# Fitting a minibinder to the strands of a pyridoxamine 5'-phosphate oxidase family protein

The surface this binder covers is made mostly of β-strands, with valines and isoleucines in the middle and charged side chains around the rim. It belongs to a pyridoxamine 5'-phosphate oxidase family protein from Actinomycetes. The binder, 91 residues long, meets it with its second and third helices and the loop between them.

Target sequence, possibly a single domain of the protein: MTIDSAGMQALSRGQCLRLLSSMPIGRVVFTDRALPAVQPVRFLMDGEHIVIRTVAGSKLAAATRDAIVAFEVDDFDPQMSSGWSVTAIGRARGVHDAGEIAHLSTLALIGGGDHFVVIGTEEISGRLV

Starting binder: MSERIRKVLAEFNREIGERFKREYPNAPEEVKKQFVEAGKNYAKLIQRFLEKNPDLTEEQAQDLKGVIKAVFFIRVGFILAGHEAREAAKQ

Computed backbone of the complex, before any changes:
């Protein structure tokens, strides 16, 4: 058992991906004109890719057109005595291919909007309390 | 390329250290130790991403540093909240 100085256990890539798959809401972290921004979103995993829906023309759509972003999910009890957090770093892109749109439209992704964004999990890490 | 990585990591380490001292000047020693360990782990994320993506522009490398710094301070928030919760539970 590998536990860090905070008493938290490091998670493997597979564990991180499974934890992401268990949650409906995450946070896209991006830069907006050199300032950090955080946008909560509903999402699903499609393989190892994060999929979100947004409105075409929105700030989130613009910030994820072709950019490096982070994606963060956590689930802690109110006392912070148990829980976990996962951070993914990857390339985000808007989806424009009709075949890919058709596939993503079959997912049970709840959200307003007709624009899909896919975020890679090229780097992913997590901690478990 | 290793020169670019070294520069970005040095900037990251300096920037998180300066912000931590400014925002948490009275942090307990346990929190300071956890901050340092987390900083090393997040610096490794930057390094691995840059190594895997040698084609990033300077703007993209700065965006990477910026987003990782943002999520790092989310982690610092959890460190502080966890410490406070443990202190409250000692009654």
């Amino acid at each position: 058992m590998t536990i860090d100085s905070a008493g938290m256990q490091a998670l493997s890539r597979g564990q991180c991906l499974r934890l992401l798959s268990s949650m409906p809401i995450g946070r896209v972290v991006f830069t907006d004109r050199a300032l950090p921004a955080v946008q909560p979103v509903r999402f699903l995993m499609d393989g190892e890719h994060i999929v979100i829906r947004t409105v075409a023309g929105s700030k989130l759509a613009a910030a994820t057109r072709d950019a490096i972003v982070a994606f963060e999910v956590d689930d802690f009890d109110p006392q912070m005595s148990s829980g976990w957090s996962v951070t993914a770093i990857g390339r985000a892109r808007g989806v424009h291919d009709a075949g890919e749109i058709a596939h993503l439209s079959t997912l049970a992704l709840i959200g307003g909007g007709d624009h899909f964004v896919v975020i890679g999990t090229e780097e992913i890490s997590g901690r478990l309390v | 390329m290793s020169e670019r990585i070294r520069k970005v990591l040095a900037e990251f380490n300096r920037e998180i250290g300066e912000r931590f001292k400014r925002e948490y000047p009275n942090a307990p020693e346990e929190v300071k130790k956890q901050f340092v360990e987390a900083g090393k782990n997040y610096a490794k994320l930057i390094q691995r991403f840059l190594e895997k993506n040698p084609d990033l522009t300077e703007e993209q490398a700065q965006d990477l540093k910026g987003v990782i710094k943002a999520v790092f301070f989310i982690r610092v928030g959890f460190i502080l909240a966890g410490h406070e919760a443990r202190e409250a539970a000692k009654q």

Every structure and every change in binding described here comes from computer prediction, not from laboratory measurement. Each trial makes one or more mutations in the reference, meaning the best design so far, and is compared with it.

## Helix 3 and the loop leading into it

What does F78Y do by adding a hydroxyl to a ring on the binder's helix 3? The ranking hardly moves, and the starting design remains the reference. Phe78 lies against target Asp74, Phe76 and Met80. Tyrosine keeps Phe76 and Met80 but lets go of Asp74, so the hydroxyl seems to be tolerated without adding anything.

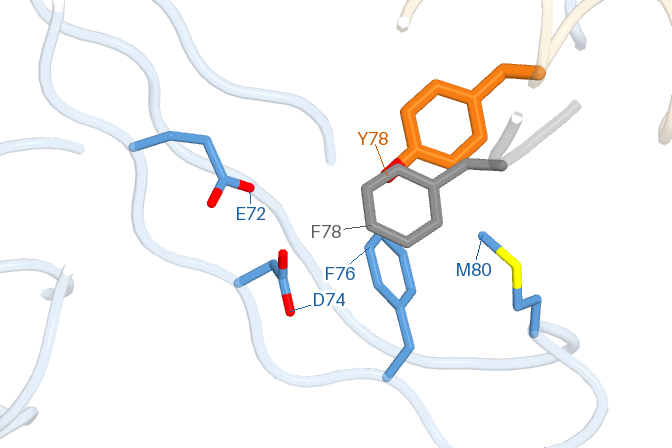
F78Y beside target Asp74, Phe76 and Met80, with the old side chain in gray, the new one in orange and target residues in blue. Here and below, any dashes link polar atoms that lie close in one sampled model; the text goes by what most predictions agree on, which may be fewer bonds.

How does the design respond to N53L, in the binder's connecting loop? It ranks far lower. Asn53 hydrogen-bonds to target Arg91 and Glu122, which leucine, though similar in size, cannot do. The variant has no reliable predicted placement on the target, so the loss of those bonds is only a likely explanation.

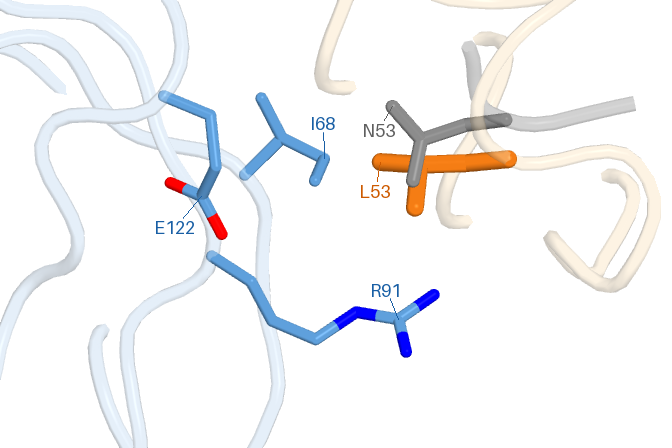
N53L with target Ile68, Arg91 and Glu122.

What happens when V67F puts an aromatic ring on helix 3? The modelled interaction gets much weaker. The binder's Val67 nestles against target Val29, Phe30, Val69 and Ala70. With phenylalanine, no dependable complex emerges, plausibly because a spot that suits valine has no room for a ring.

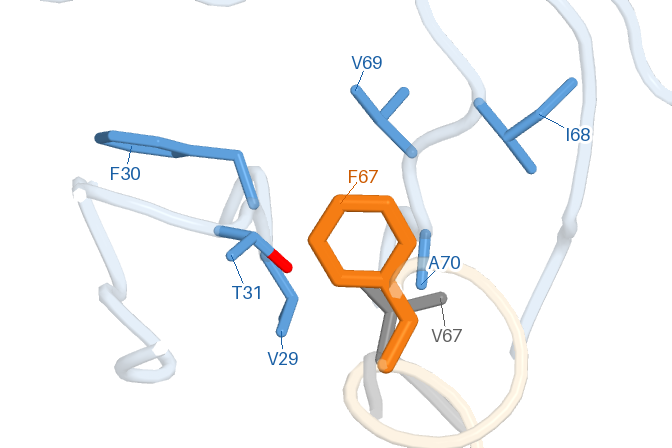
V67F among target Val29, Phe30, Val69 and Ala70.

And if V67F comes with D63Y and V71M, a helical turn to either side? This variant also scores far below the reference. In the reference, binder Asp63 hydrogen-bonds to target Thr31, and binder Val71 rests on target Val29 and Thr87. All the replacements are larger, and their positions on the target are uncertain. Since V67F alone brings a large predicted loss, the trial says little about its companions.

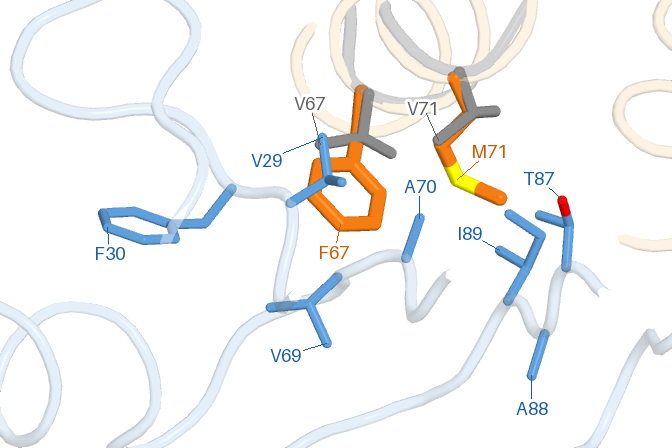
V67F and V71M laid onto the earlier design's pose, near target Val29, Ala70 and Thr87.

What about D63Q alone, which trades an acid for a longer, neutral amide? The predicted gain is large, and this design becomes the reference. In place of the bond to target Thr31, Gln63 touches target Ala67 and hydrogen-bonds to the backbone of target Ile68, a residue that binder Gln60 now also leans on. The extra reach probably makes that backbone bond possible, and shedding a negative charge may help against this acid-rich surface.

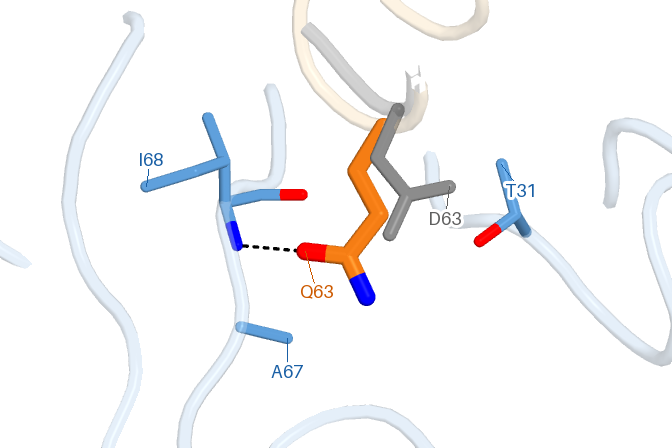
D63Q with target Thr31, Ala67 and Ile68.

## Helix 2 and the far end of helix 3

What follows from L45M, on the binder's helix 2? The modelled interaction gets much stronger, and Met45 joins Gln63 in the reference. Leu45 only grazes target Glu123 and Ser125, whereas methionine settles across Ile89, Glu123, Ile124 and Ser125. Its longer, unbranched chain appears to reach a surface that leucine cannot. Binder Tyr42 and Lys52 also gain hydrogen bonds, to target Thr87 and the Glu122 backbone respectively.

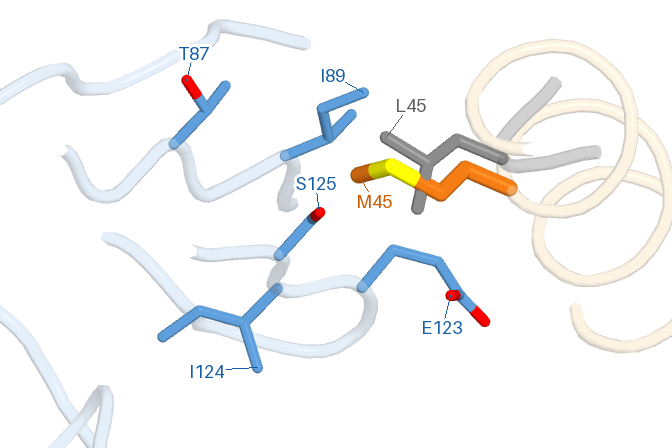
L45M with target Ile89, Glu123, Ile124 and Ser125.

Where does I79F, toward the far end of helix 3, leave the design? It ranks lower and is set aside. Neither side chain holds a lasting contact with the target here. Elsewhere, binder Met45, Val71 and Ile74 lose touch with target Ile124, Ala70 and Glu72 respectively, so the cost may be indirect.

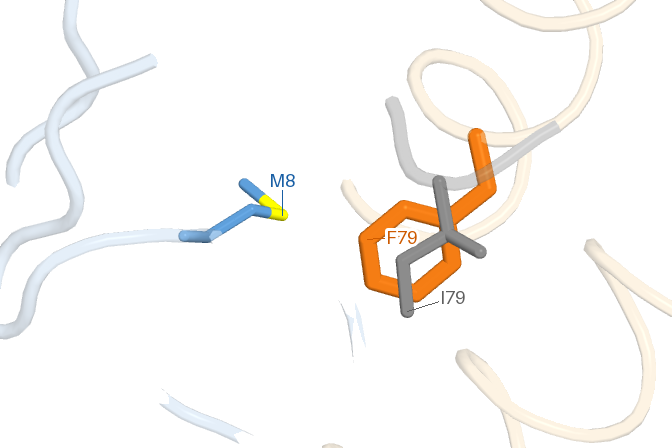
I79F near target Met8.

How do E37K on helix 2 and A70L and F78Y on helix 3 fare together? The result is expected to be a much weaker binder. Glu37 hydrogen-bonds to target Ser5, including its backbone, despite sitting near the like-charged Asp4. Lysine might seem a better partner for that acid, yet it scarcely meets either residue. Leu70 gains packing on target Val29 and Pro36, and Tyr78 bonds to target Asp74, while binder Met45 loses part of its footing. The losses may outweigh the additions, but no single mutation can be blamed.

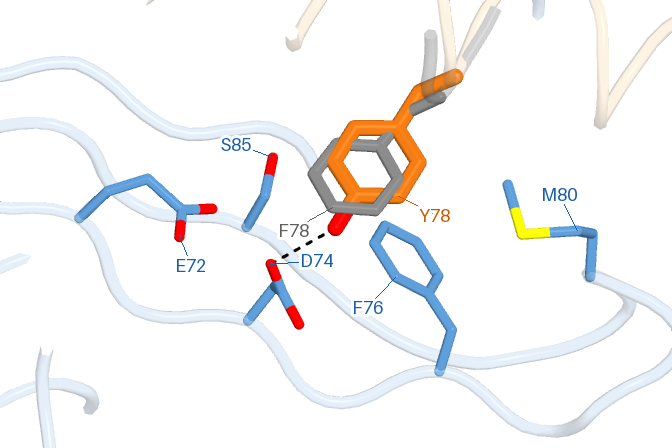
F78Y, one of this trial's mutations, with target Asp74, Phe76 and Met80.

What if F78Q replaces the binder's ring with an amide? The variant scores below the reference. Phe78 here covers target Asp74, Phe76 and Ser85, while glutamine touches Phe76 and Met80. Binder Met45 also slips from target Ile124 and Ser125, suggesting that in this design the ring helps seat the wider interface.

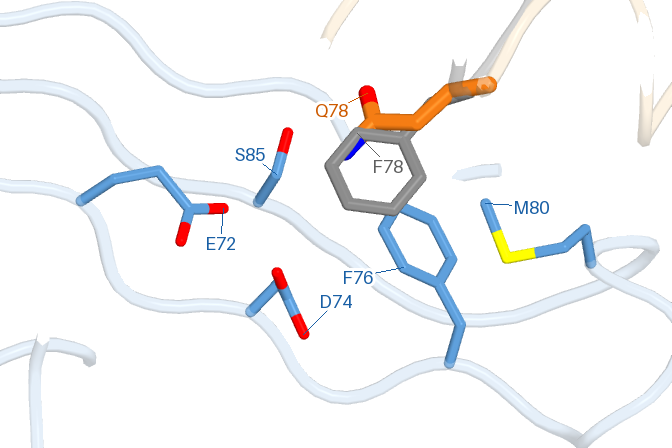
F78Q with target Asp74, Phe76, Met80 and Ser85.

How does R48K, exchanging one positive side chain for another on helix 2, compare? It ranks about level, and Arg48 stays. Arginine both lies against target Glu123 and forms a salt bridge with it, while lysine keeps only the packing. That bridge seems dispensable, perhaps because binder Lys52 also pairs with Glu123.

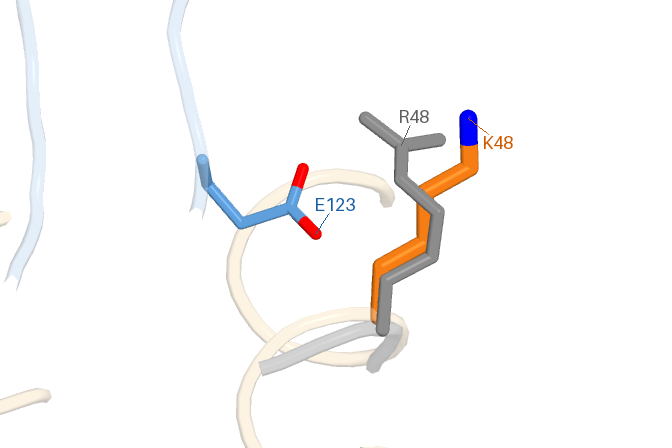
R48K next to target Glu123.

## The Arg127 edge and the central patch

What comes of combining G66T, R75D and I79F along helix 3? The design ranks higher, and all three mutations pass into the reference. Gly66 only brushes target Thr31, whereas Thr66 rests on Pro36. Arg75 forms a salt bridge with target Asp4 but lies against the like-charged Arg127, and the short Asp75 gives up both interactions. Phe79 now reaches target Met8 and Arg127, where isoleucine has no lasting contact. Since I79F alone is a predicted loss, removing Arg75 may make room for the ring, though the credit cannot be divided.

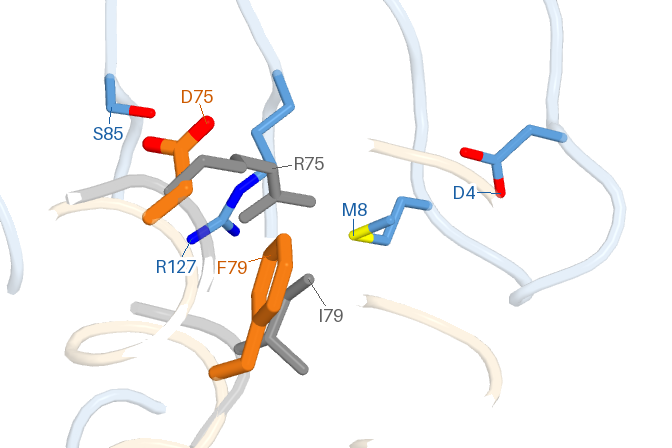
R75D and I79F with target Asp4, Met8, Ser85 and Arg127.

What is the effect of F49Y on helix 2 with Q63W and A81V on helix 3? Together they bring a large predicted loss. Tyr49 keeps most of the phenylalanine's contacts, losing target Gly90 but bonding to Glu122, and Val81 meets target Met80 more fully than alanine. Trp63 still touches target Thr31 and Ala67 but lacks the Ile68 backbone bond, and binder Asn53 and Asp55 release target Arg91. These missing polar links are a plausible cause.

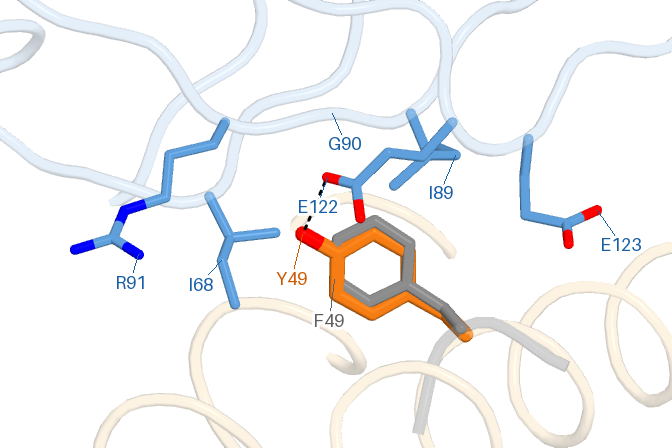
F49Y with target Ile68, Ile89, Gly90, Glu122 and Glu123.

How does R14K, on the binder's helix 1, affect things? The modelled interaction is essentially unchanged, and the reference stands. Neither residue keeps in contact with the target, as fits a conservative swap away from the interface.

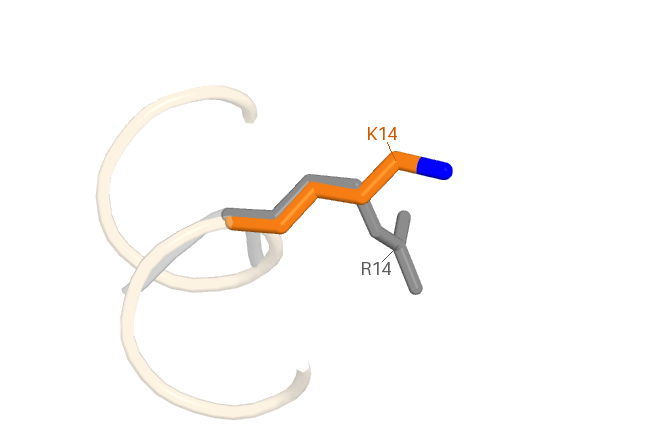
R14K, with no target residue near enough to be drawn.

What happens when F79R puts a charge in place of the binder's new ring? The two designs score about alike, so Phe79 is kept. Arginine preserves the packing on target Met8 and Arg127 and adds a salt bridge to Asp4, but it also brings positive charge close to Arg127. Attraction and repulsion may roughly cancel.

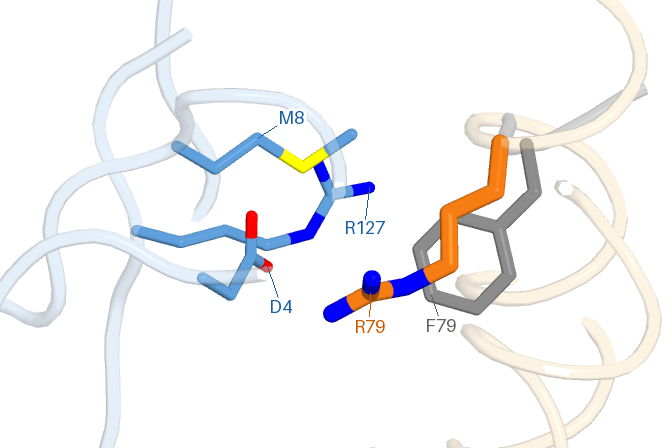
F79R with target Asp4, Met8 and Arg127.

Where do Y42K and F49D on helix 2, with T66W on helix 3, take the design? It falls far down the ranking. In the reference, Tyr42 skims target Thr87, Thr66 touches Pro36, and Phe49 spreads over target Ile68, Ile89, Gly90, Glu122 and Glu123. Aspartate would strip away that nonpolar cover and set an acid beside the glutamates. This makes F49D a natural suspect, but it is not tested alone, and the predicted complex is too uncertain to read.

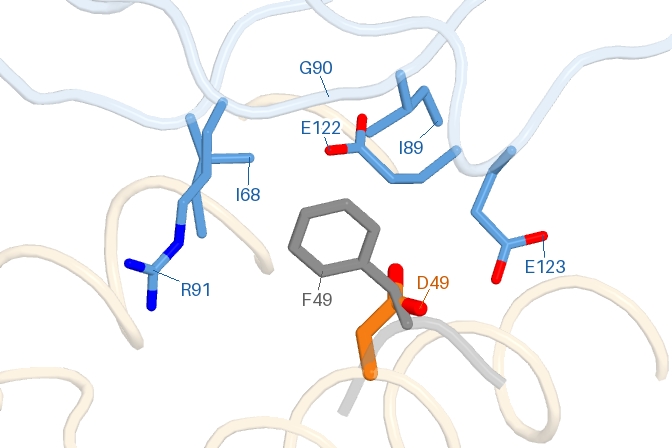
F49D with target Ile68, Ile89, Glu122 and Glu123.

What does F78Q do in the present reference? This time there is no clear predicted change, and Phe78 stays. The ring touches target Asp74 and Phe76. Glutamine again meets Phe76 and Met80, but now also hydrogen-bonds to target Arg127. That bond, absent when the binder still has Arg75 and Ile79, may make up for the ring.

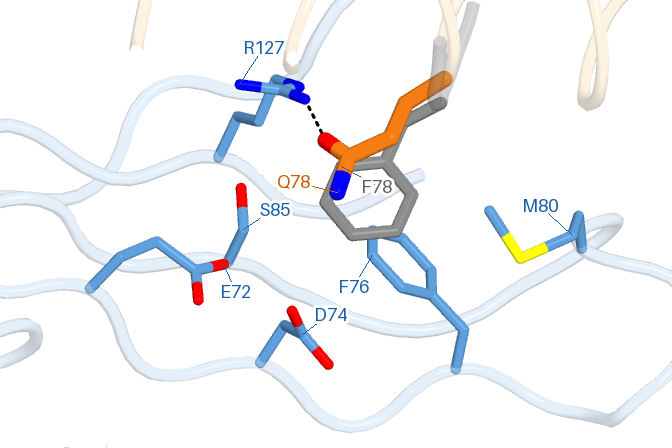
F78Q with target Asp74, Phe76, Met80 and Arg127.

How do Q63Y, L64F and T66L, clustered early in helix 3, work out? The modelled interaction becomes far weaker, and none is carried forward. Phe64 adds target Ile89 to leucine's contact with Ile68, and Leu66 touches target Ala34 instead of Pro36. Tyr63, like tryptophan, keeps target Thr31 and Ala67 but misses the Ile68 backbone, while binder Gln60 loses its bond to the backbone of target Asp66. Added bulk seems a poor substitute for those bonds, although the mutations' effects cannot be separated.

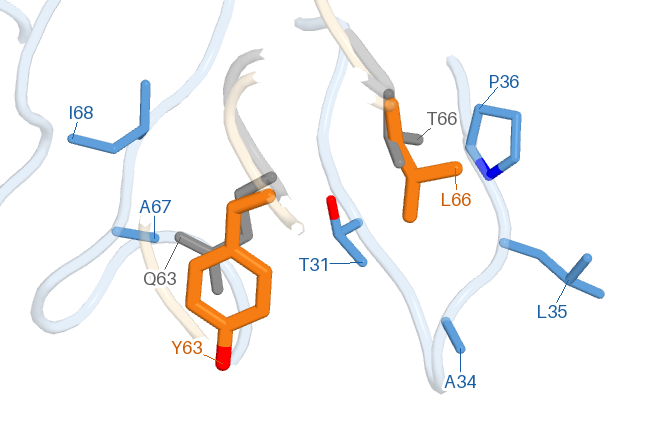
Q63Y and T66L with target Thr31, Ala34, Pro36, Ala67 and Ile68.

## The interface as a whole

The best design of the series carries L45M, D63Q, G66T, R75D and I79F. It ranks far above the start, and its interface is predicted with confidence.

Its sequence: MSERIRKVLAEFNREIGERFKREYPNAPEEVKKQFVEAGKNYAKMIQRFLEKNPDLTEEQAQQLKTVIKAVFFIDVGFFLAGHEAREAAKQ

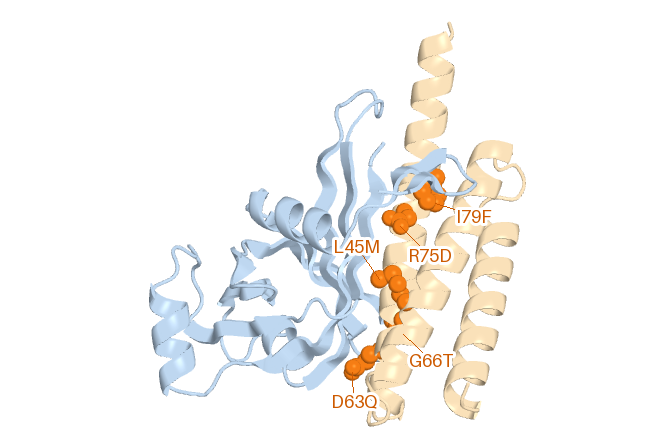
The whole final complex, with the target in pale blue, the binder in pale orange and side chains that differ from the start as orange spheres.

Over the middle of the strands, the predictions favor nonpolar side chains of well-matched size: binder Phe49 across target Ile68 and Ile89, a flexible Met45 along target residues 123 to 125, and a compact Val67 against target Val29 and Ala70. Around them, they favor polar groups that reach specific partners, most clearly Gln63 at the backbone of target Ile68 and Asn53 at target Arg91 and Glu122. Binder Glu37 at target Ser5 may belong with these.

The rim allows more choice. Binder position 48 accepts either arginine or lysine. With Thr66 and Asp75 present, position 79 can meet target Met8 and Arg127 with phenylalanine or arginine, and in the best design position 78 tolerates glutamine as well as a ring.

The predictions argue against a ring at binder position 67 and leucine at 53, and, on evidence from combined mutations only, against aromatics at 63 and an acid at 49. Above all, they disfavor extra packing that comes at the expense of the hydrogen bonds around the central patch.